Biochemist: Which surface does the nanobody cover on this ArnR1-like winged helix-turn-helix domain-containing protein from Metallosphaera tengchongensis?

Target: MGQQKRNDIEIKVKLLESCKEGIKRTRLMYLSNLSYRTFCKYVDFLIDSGFITYEEKEYRITKKGQQYLRSAKEYLELKEKLKKLREEVS

Starting nanobody: EVQLVESGGGLVQPGGSLRLSCAASGFTISDYPMAWFRQAPGKEREFVAESDTDSDIIYGASVVGRFTMSRDDSKNTVYLQMNSLRAEDTAVYYCAAIKVPRGRKSTIYWGQGTLVTVSS

Here is the predicted structure of the unmutated complex.
């Protein structure tokens, strides 16, 4: 459960970071390192959620997307800290 | 109103080359990402190539280095140059236009397809 959610969030973070300064679709797909089908699924989700927009042939992160990106990065950092603590006490 | 018509498919020997064309009508290809897909018998439709502009092109792993996509905006046409063809390239090839609406998920406009058979 947590492992699949972590991978899902990591993909969203990568995509959102790539969209900070505007990016064309083929470039974003290349940087994502996702299959075509998976890429479309995540991008559609980010658009539907209001985290990115597509204007003038470029994807751009929104203010709502930046807020999500900040929270998602914090979540991933905390998960990494928890993993390290578990290793220390085992 | 939107139409994509593929042509140039046919029978070719392994190692051979073939050039596919896709003529668009009802819209201007410079406004959309354009793509090629293929579907072999009994398999799901597979991504082949996508172009945002003349220079921004991405290829599927199975065809990179062998296939070249190009666009001619003046003829409202996209092309797929297929070199070093193999039996596994046998498929119906589809041209596609990708509409990415503001605030909504993308939709794909498909052509009817053209058959490419690679066989000795």

Structural biologist: A helical face, including the target's Arg25, Thr26, Tyr36 and Asp44, and adjoining strands bearing Tyr54 and Tyr59. Numbering is sequential along each chain, not by antibody convention. All structures and binding effects here are computed, not measured.

Biochemist: What does the first round's substitution, Asp52Tyr in the binder's CDR2, do to binding?

Structural biologist: It greatly impairs predicted binding. Asp52 hydrogen-bonds to the target's Thr26 and the backbone of Arg25 and Thr26. Tyrosine yields no reliable pose; its ring probably cannot replace a compact carboxylate there.

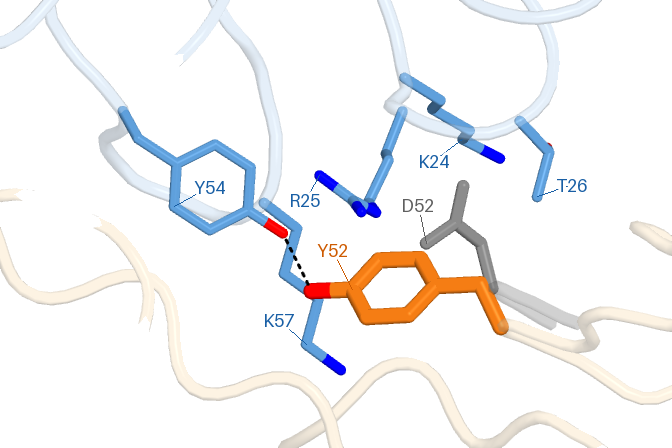
Asp52Tyr near Arg25 and Thr26, with the old side chain gray, the new orange and target residues blue. Only one of the repeated predictions is pictured each time, with dashes for its possible hydrogen bonds; the discussion ignores those that don't recur across predictions.

Biochemist: Is Asp52Glu with Val100Tyr, in CDR3, favourable or unfavourable?

Structural biologist: Unfavourable, in the prediction, with no dependable placement. Glutamate keeps the charge but may overreach the backbone. Val100 lies against the target's Tyr54 and Tyr59, where a ring might crowd. Either could be responsible.

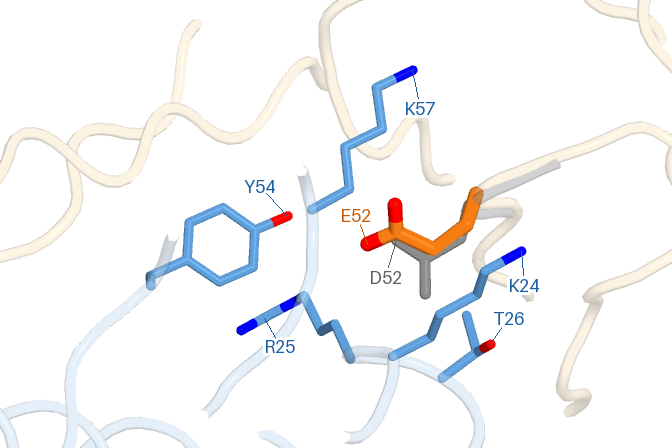
Asp52Glu beside the target's Arg25 and Thr26.

Biochemist: Pro33Val in CDR1 with Val100Ala: gain, loss or wash?

Structural biologist: A large predicted loss, leaving the pose uncertain. Pro33 rests against the target's Arg25. Valine may loosen that loop, while alanine offers the two tyrosines less hydrophobic surface.

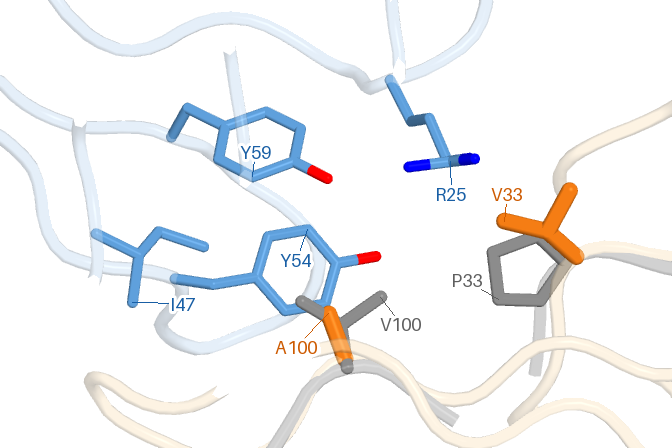
Pro33Val and Val100Ala with the target's Arg25, Tyr54 and Tyr59.

Biochemist: Should I expect Asp31Gln in CDR1 and Ser51Leu in CDR2 to leave binding intact?

Structural biologist: Expect a change for the worse. The originals only graze the target's Lys57 and Thr26, respectively, and the variant cannot be placed reliably. Losing a negative charge near lysine might matter, but such faint contacts explain little.

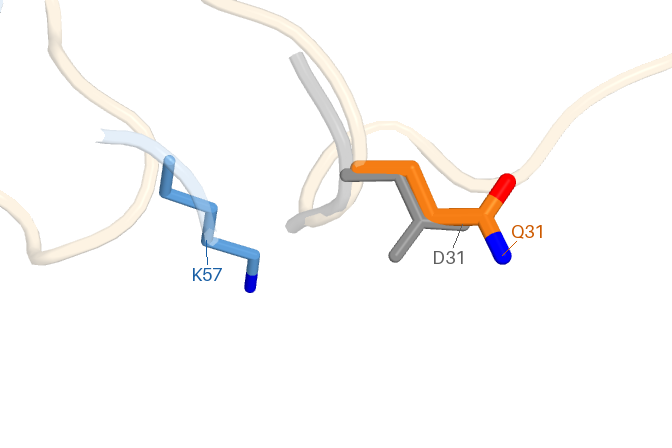
Asp31Gln near the target's Lys57.

Biochemist: Does Glu50Tyr in CDR2, with Lys105Tyr in CDR3, leave binding unchanged?

Structural biologist: No, predicted binding goes down. Glu50 makes a salt bridge to the target's Arg25 and a hydrogen bond to Tyr36, while Lys105 meets Asp44. No convincing pose emerges, plausibly because both complementary charges disappear.

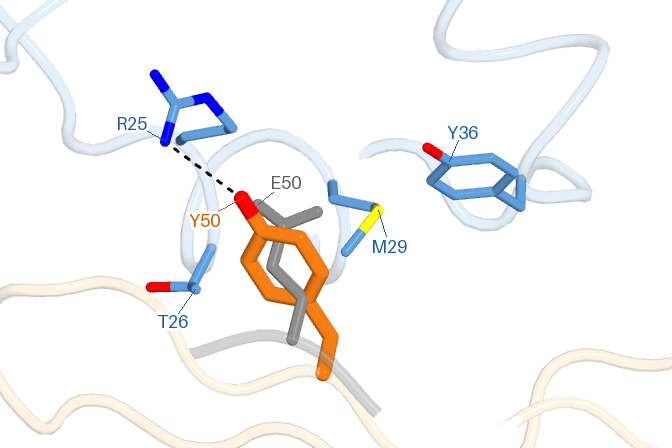
Glu50Tyr among the target's Arg25, Thr26 and Tyr36.

Biochemist: What does Val100Leu do?

Structural biologist: It leaves modelled binding about the same. Leucine keeps the target's Tyr54 and trades Tyr59 for Arg25, apparently an even exchange. The starting design remains the parent.

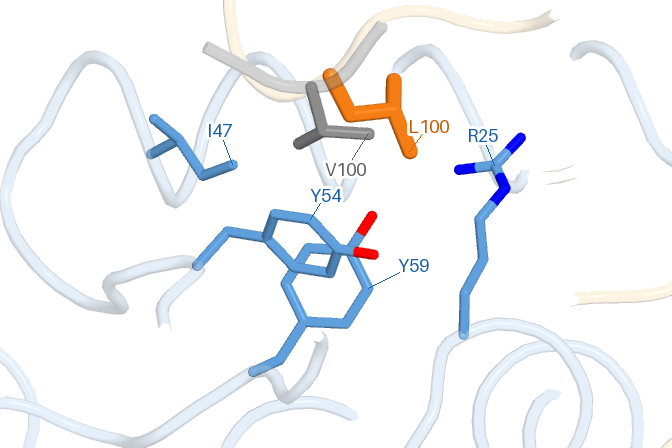
Val100Leu with the target's Arg25, Tyr54 and Tyr59.

Biochemist: Is Asp52Asn with Ile98Phe, in CDR3, favourable?

Structural biologist: Strongly unfavourable, as predicted, with no trustworthy pose. Asparagine swaps an acceptor oxygen for a donor, perhaps disrupting the backbone hydrogen bonds. Ile98 only brushes the target's Arg25 and Tyr36, but phenylalanine could crowd them.

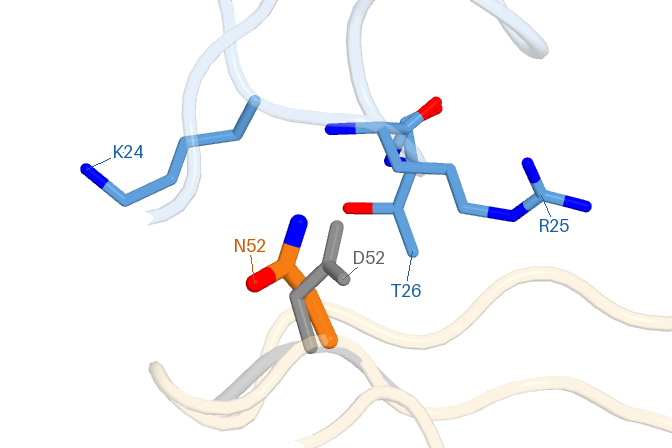
Asp52Asn beside the target's Arg25 and Thr26.

Biochemist: Lys105Arg with Ile108Tyr, both in CDR3: gain, loss or wash?

Structural biologist: A predicted gain, making this the parent. Where lysine touched the target's Asp44, arginine forms a salt bridge with Asp48. Tyr108's hydroxyl turns a glancing contact with Tyr36 into a hydrogen bond. Either may help. Elsewhere, the binder's Asp31 pairs with Lys57, and Pro101 takes over Tyr54 and Tyr59 from Val100.

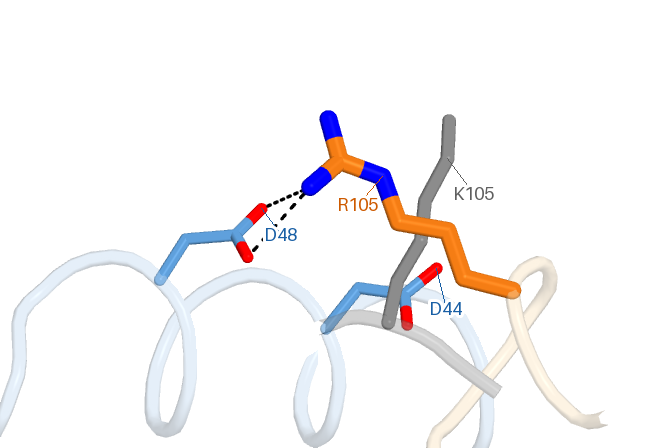
Lys105Arg near the target's Asp44 and Asp48.

Biochemist: Should Asp52Pro with Ile58Val, both in CDR2, change binding?

Structural biologist: Yes, much for the worse in the model, and the pose is unresolved. In this parent Asp52 nestles against the target's Lys24 and Thr26, and Ile58 covers Thr26, Met29 and Tyr30. Proline removes a carboxylate and constrains the backbone; valine trims one carbon.

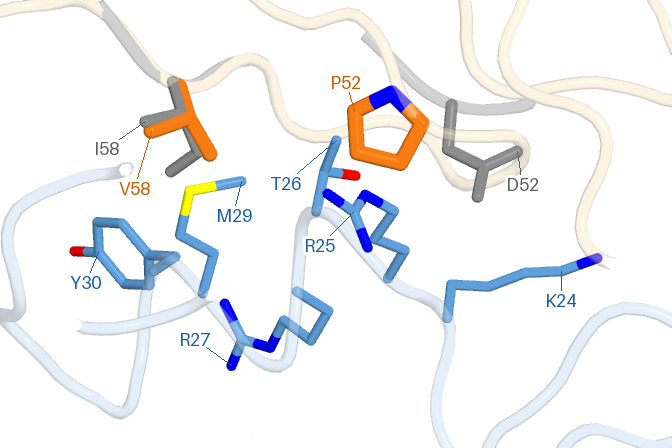
Asp52Pro and Ile58Val laid onto the parent's pose, near the target's Lys24, Thr26, Met29 and Tyr30.

Biochemist: Does Ile58Val alone leave binding unchanged?

Structural biologist: No, predicted binding goes up, and this becomes the parent. Valine keeps Met29 and Tyr30 but releases Thr26. The smaller group may seat better, though the contacts don't show why. This implicates proline in the previous round's loss.

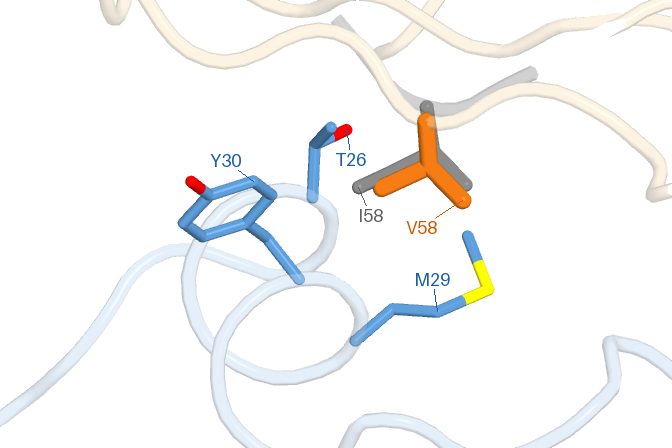
Ile58Val with the target's Thr26, Met29 and Tyr30.

Biochemist: What do Ile98Gly and Arg105Val do together?

Structural biologist: They sharply impair predicted binding, and no credible pose forms. Ile98 now leans on the target's Arg25, while Arg105 only skims Asp44. Glycine removes that support and adds flexibility; valine removes a charge near an acidic patch. Their shares are unknown.

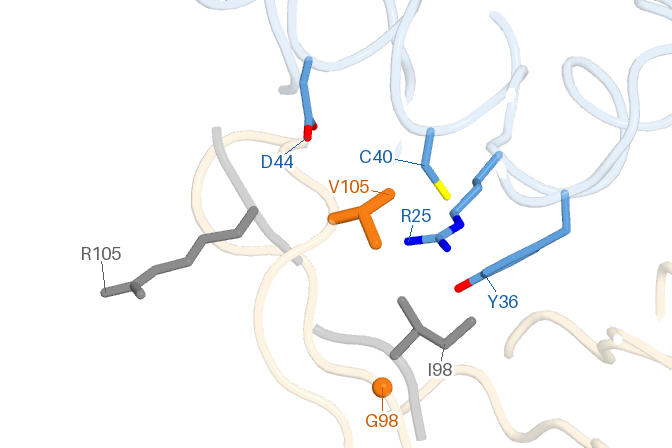
Ile98Gly and Arg105Val near the target's Arg25, Tyr36 and Asp44.

Biochemist: Is Val58Asn favourable or unfavourable?

Structural biologist: Very unfavourable, by prediction. Asparagine retains the target's Met29 but loses Tyr30, and the binder's Asp56 leaves Arg27. A new salt bridge from the binder's Arg102 to Glu55 does not compensate. A polar amide seems ill suited to this hydrophobic patch.

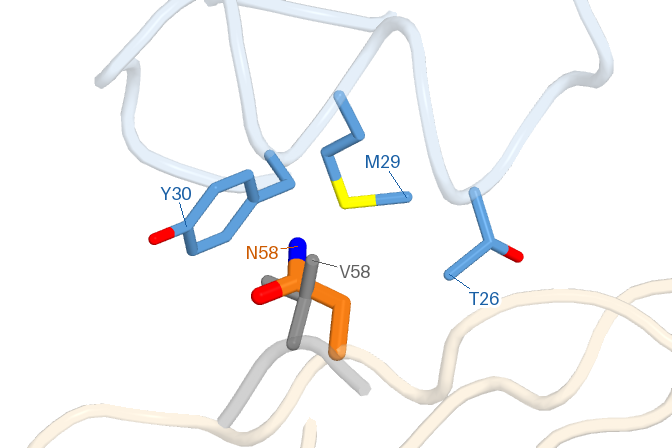
Val58Asn beside the target's Met29 and Tyr30.

Biochemist: Thr53Trp in CDR2 with Tyr108Ile: gain, loss or wash?

Structural biologist: A computed loss. Tryptophan lies against the target's Lys24 and Lys57 but gives up threonine's hydrogen bond to Lys24. Isoleucine forfeits the one to Tyr36. Those bonds may outweigh the added surface, even with the binder's Asp54 now pairing with Lys24.

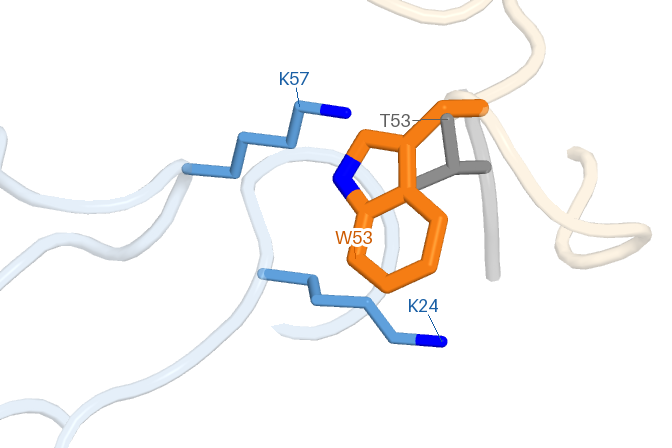
Thr53Trp near the target's Lys24 and Lys57, with the old binder laid onto the new pose.

Biochemist: Should I expect Thr53Ser with Ile98Pro to leave binding intact?

Structural biologist: Expect it to become much worse. Serine touches the target's Lys57 instead of bonding to Lys24, and proline largely withdraws from Arg25. The pose shifts, costing the binder's Glu50 its hydrogen bond to Thr26 and Asp56 its salt bridge to Arg27. Proline may distort CDR3, but it isn't isolated.

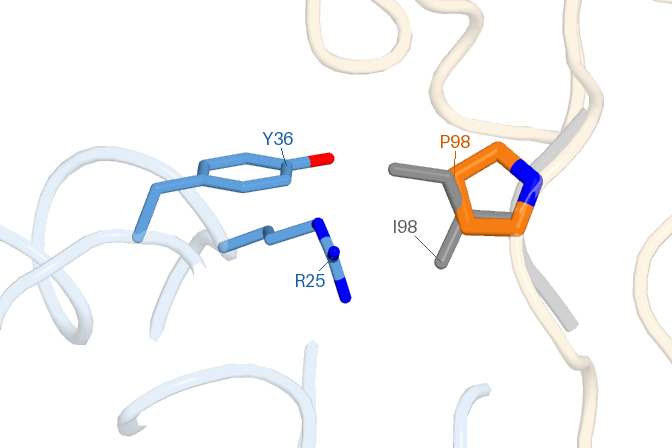
Ile98Pro near the target's Arg25 and Tyr36, with the old binder laid onto the new pose.

Biochemist: Does Val58Asn with Arg105Tyr leave binding unchanged?

Structural biologist: No, predicted binding drops steeply. This time asparagine touches both Met29 and Tyr30 and hydrogen-bonds to Thr26's backbone, while tyrosine reaches the target's Arg25, Tyr36 and Cys40. Those additions don't explain a loss. Asn58 also fared badly alone, so burying its amide may be costly.

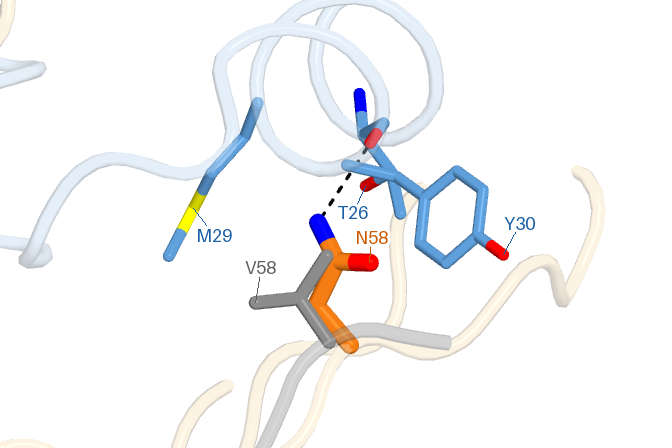
Val58Asn with the target's Thr26, Met29 and Tyr30.

Biochemist: What does Val100Ile do alongside Arg104Lys, also in CDR3?

Structural biologist: The pair enhances predicted binding and is kept. Val100 has no steady contact in the parent, whereas isoleucine spans the target's Arg25, Tyr54 and Tyr59. Position 104 merely moves its faint touch from Asp44 to Ile47. Isoleucine's extra carbon is the likelier cause, though it isn't tested alone.

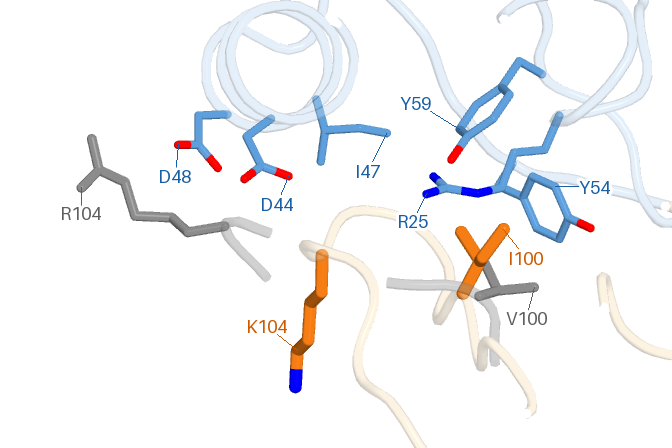
Val100Ile and Arg104Lys with the target's Arg25, Ile47, Tyr54 and Tyr59.

Biochemist: Which design is best overall?

Structural biologist: That one, carrying Ile58Val, Val100Ile, Arg104Lys, Lys105Arg and Ile108Tyr. Its modelled interface is confident, and its predicted binding far exceeds the start's.

Final nanobody: EVQLVESGGGLVQPGGSLRLSCAASGFTISDYPMAWFRQAPGKEREFVAESDTDSDIVYGASVVGRFTMSRDDSKNTVYLQMNSLRAEDTAVYYCAAIKIPRGKRSTYYWGQGTLVTVSS

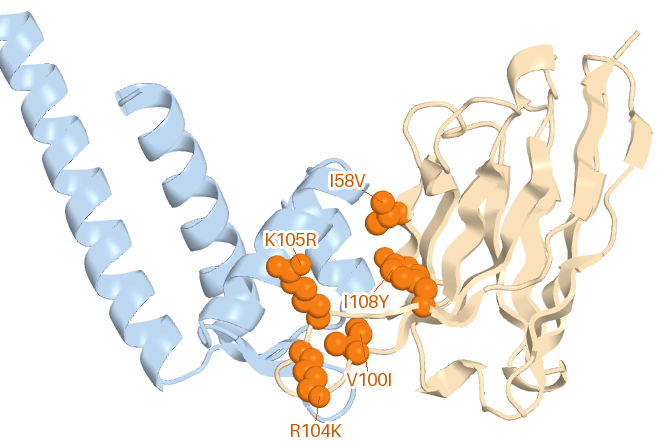
The final complex, target pale blue and binder pale orange, with substituted side chains as orange spheres.

Biochemist: So what does this target want from a binder?

Structural biologist: The predictions favour acids facing its basic residues: binder Glu50 at Arg25, Asp56 at Arg27 and Asp31 at Lys57, with Asp52 hydrogen-bonding to the Arg25 and Thr26 backbone. Binder arginines at 102 and 105 meet Glu55 and Asp48.

They also favour modest aliphatic side chains: Val58 against Met29 and Tyr30, Ile98 against Arg25, and Ile100 across Arg25, Tyr54 and Tyr59. The target's Tyr36 takes the framework's Phe37 and Phe47, plus a hydrogen bond from Tyr108.

They argue against replacing Asp52 or putting asparagine at 58. Replacing Ile98 or losing the positive charge at 105 also looks risky, although those substitutions only come paired with others. Extra contacts alone don't guarantee better predicted binding.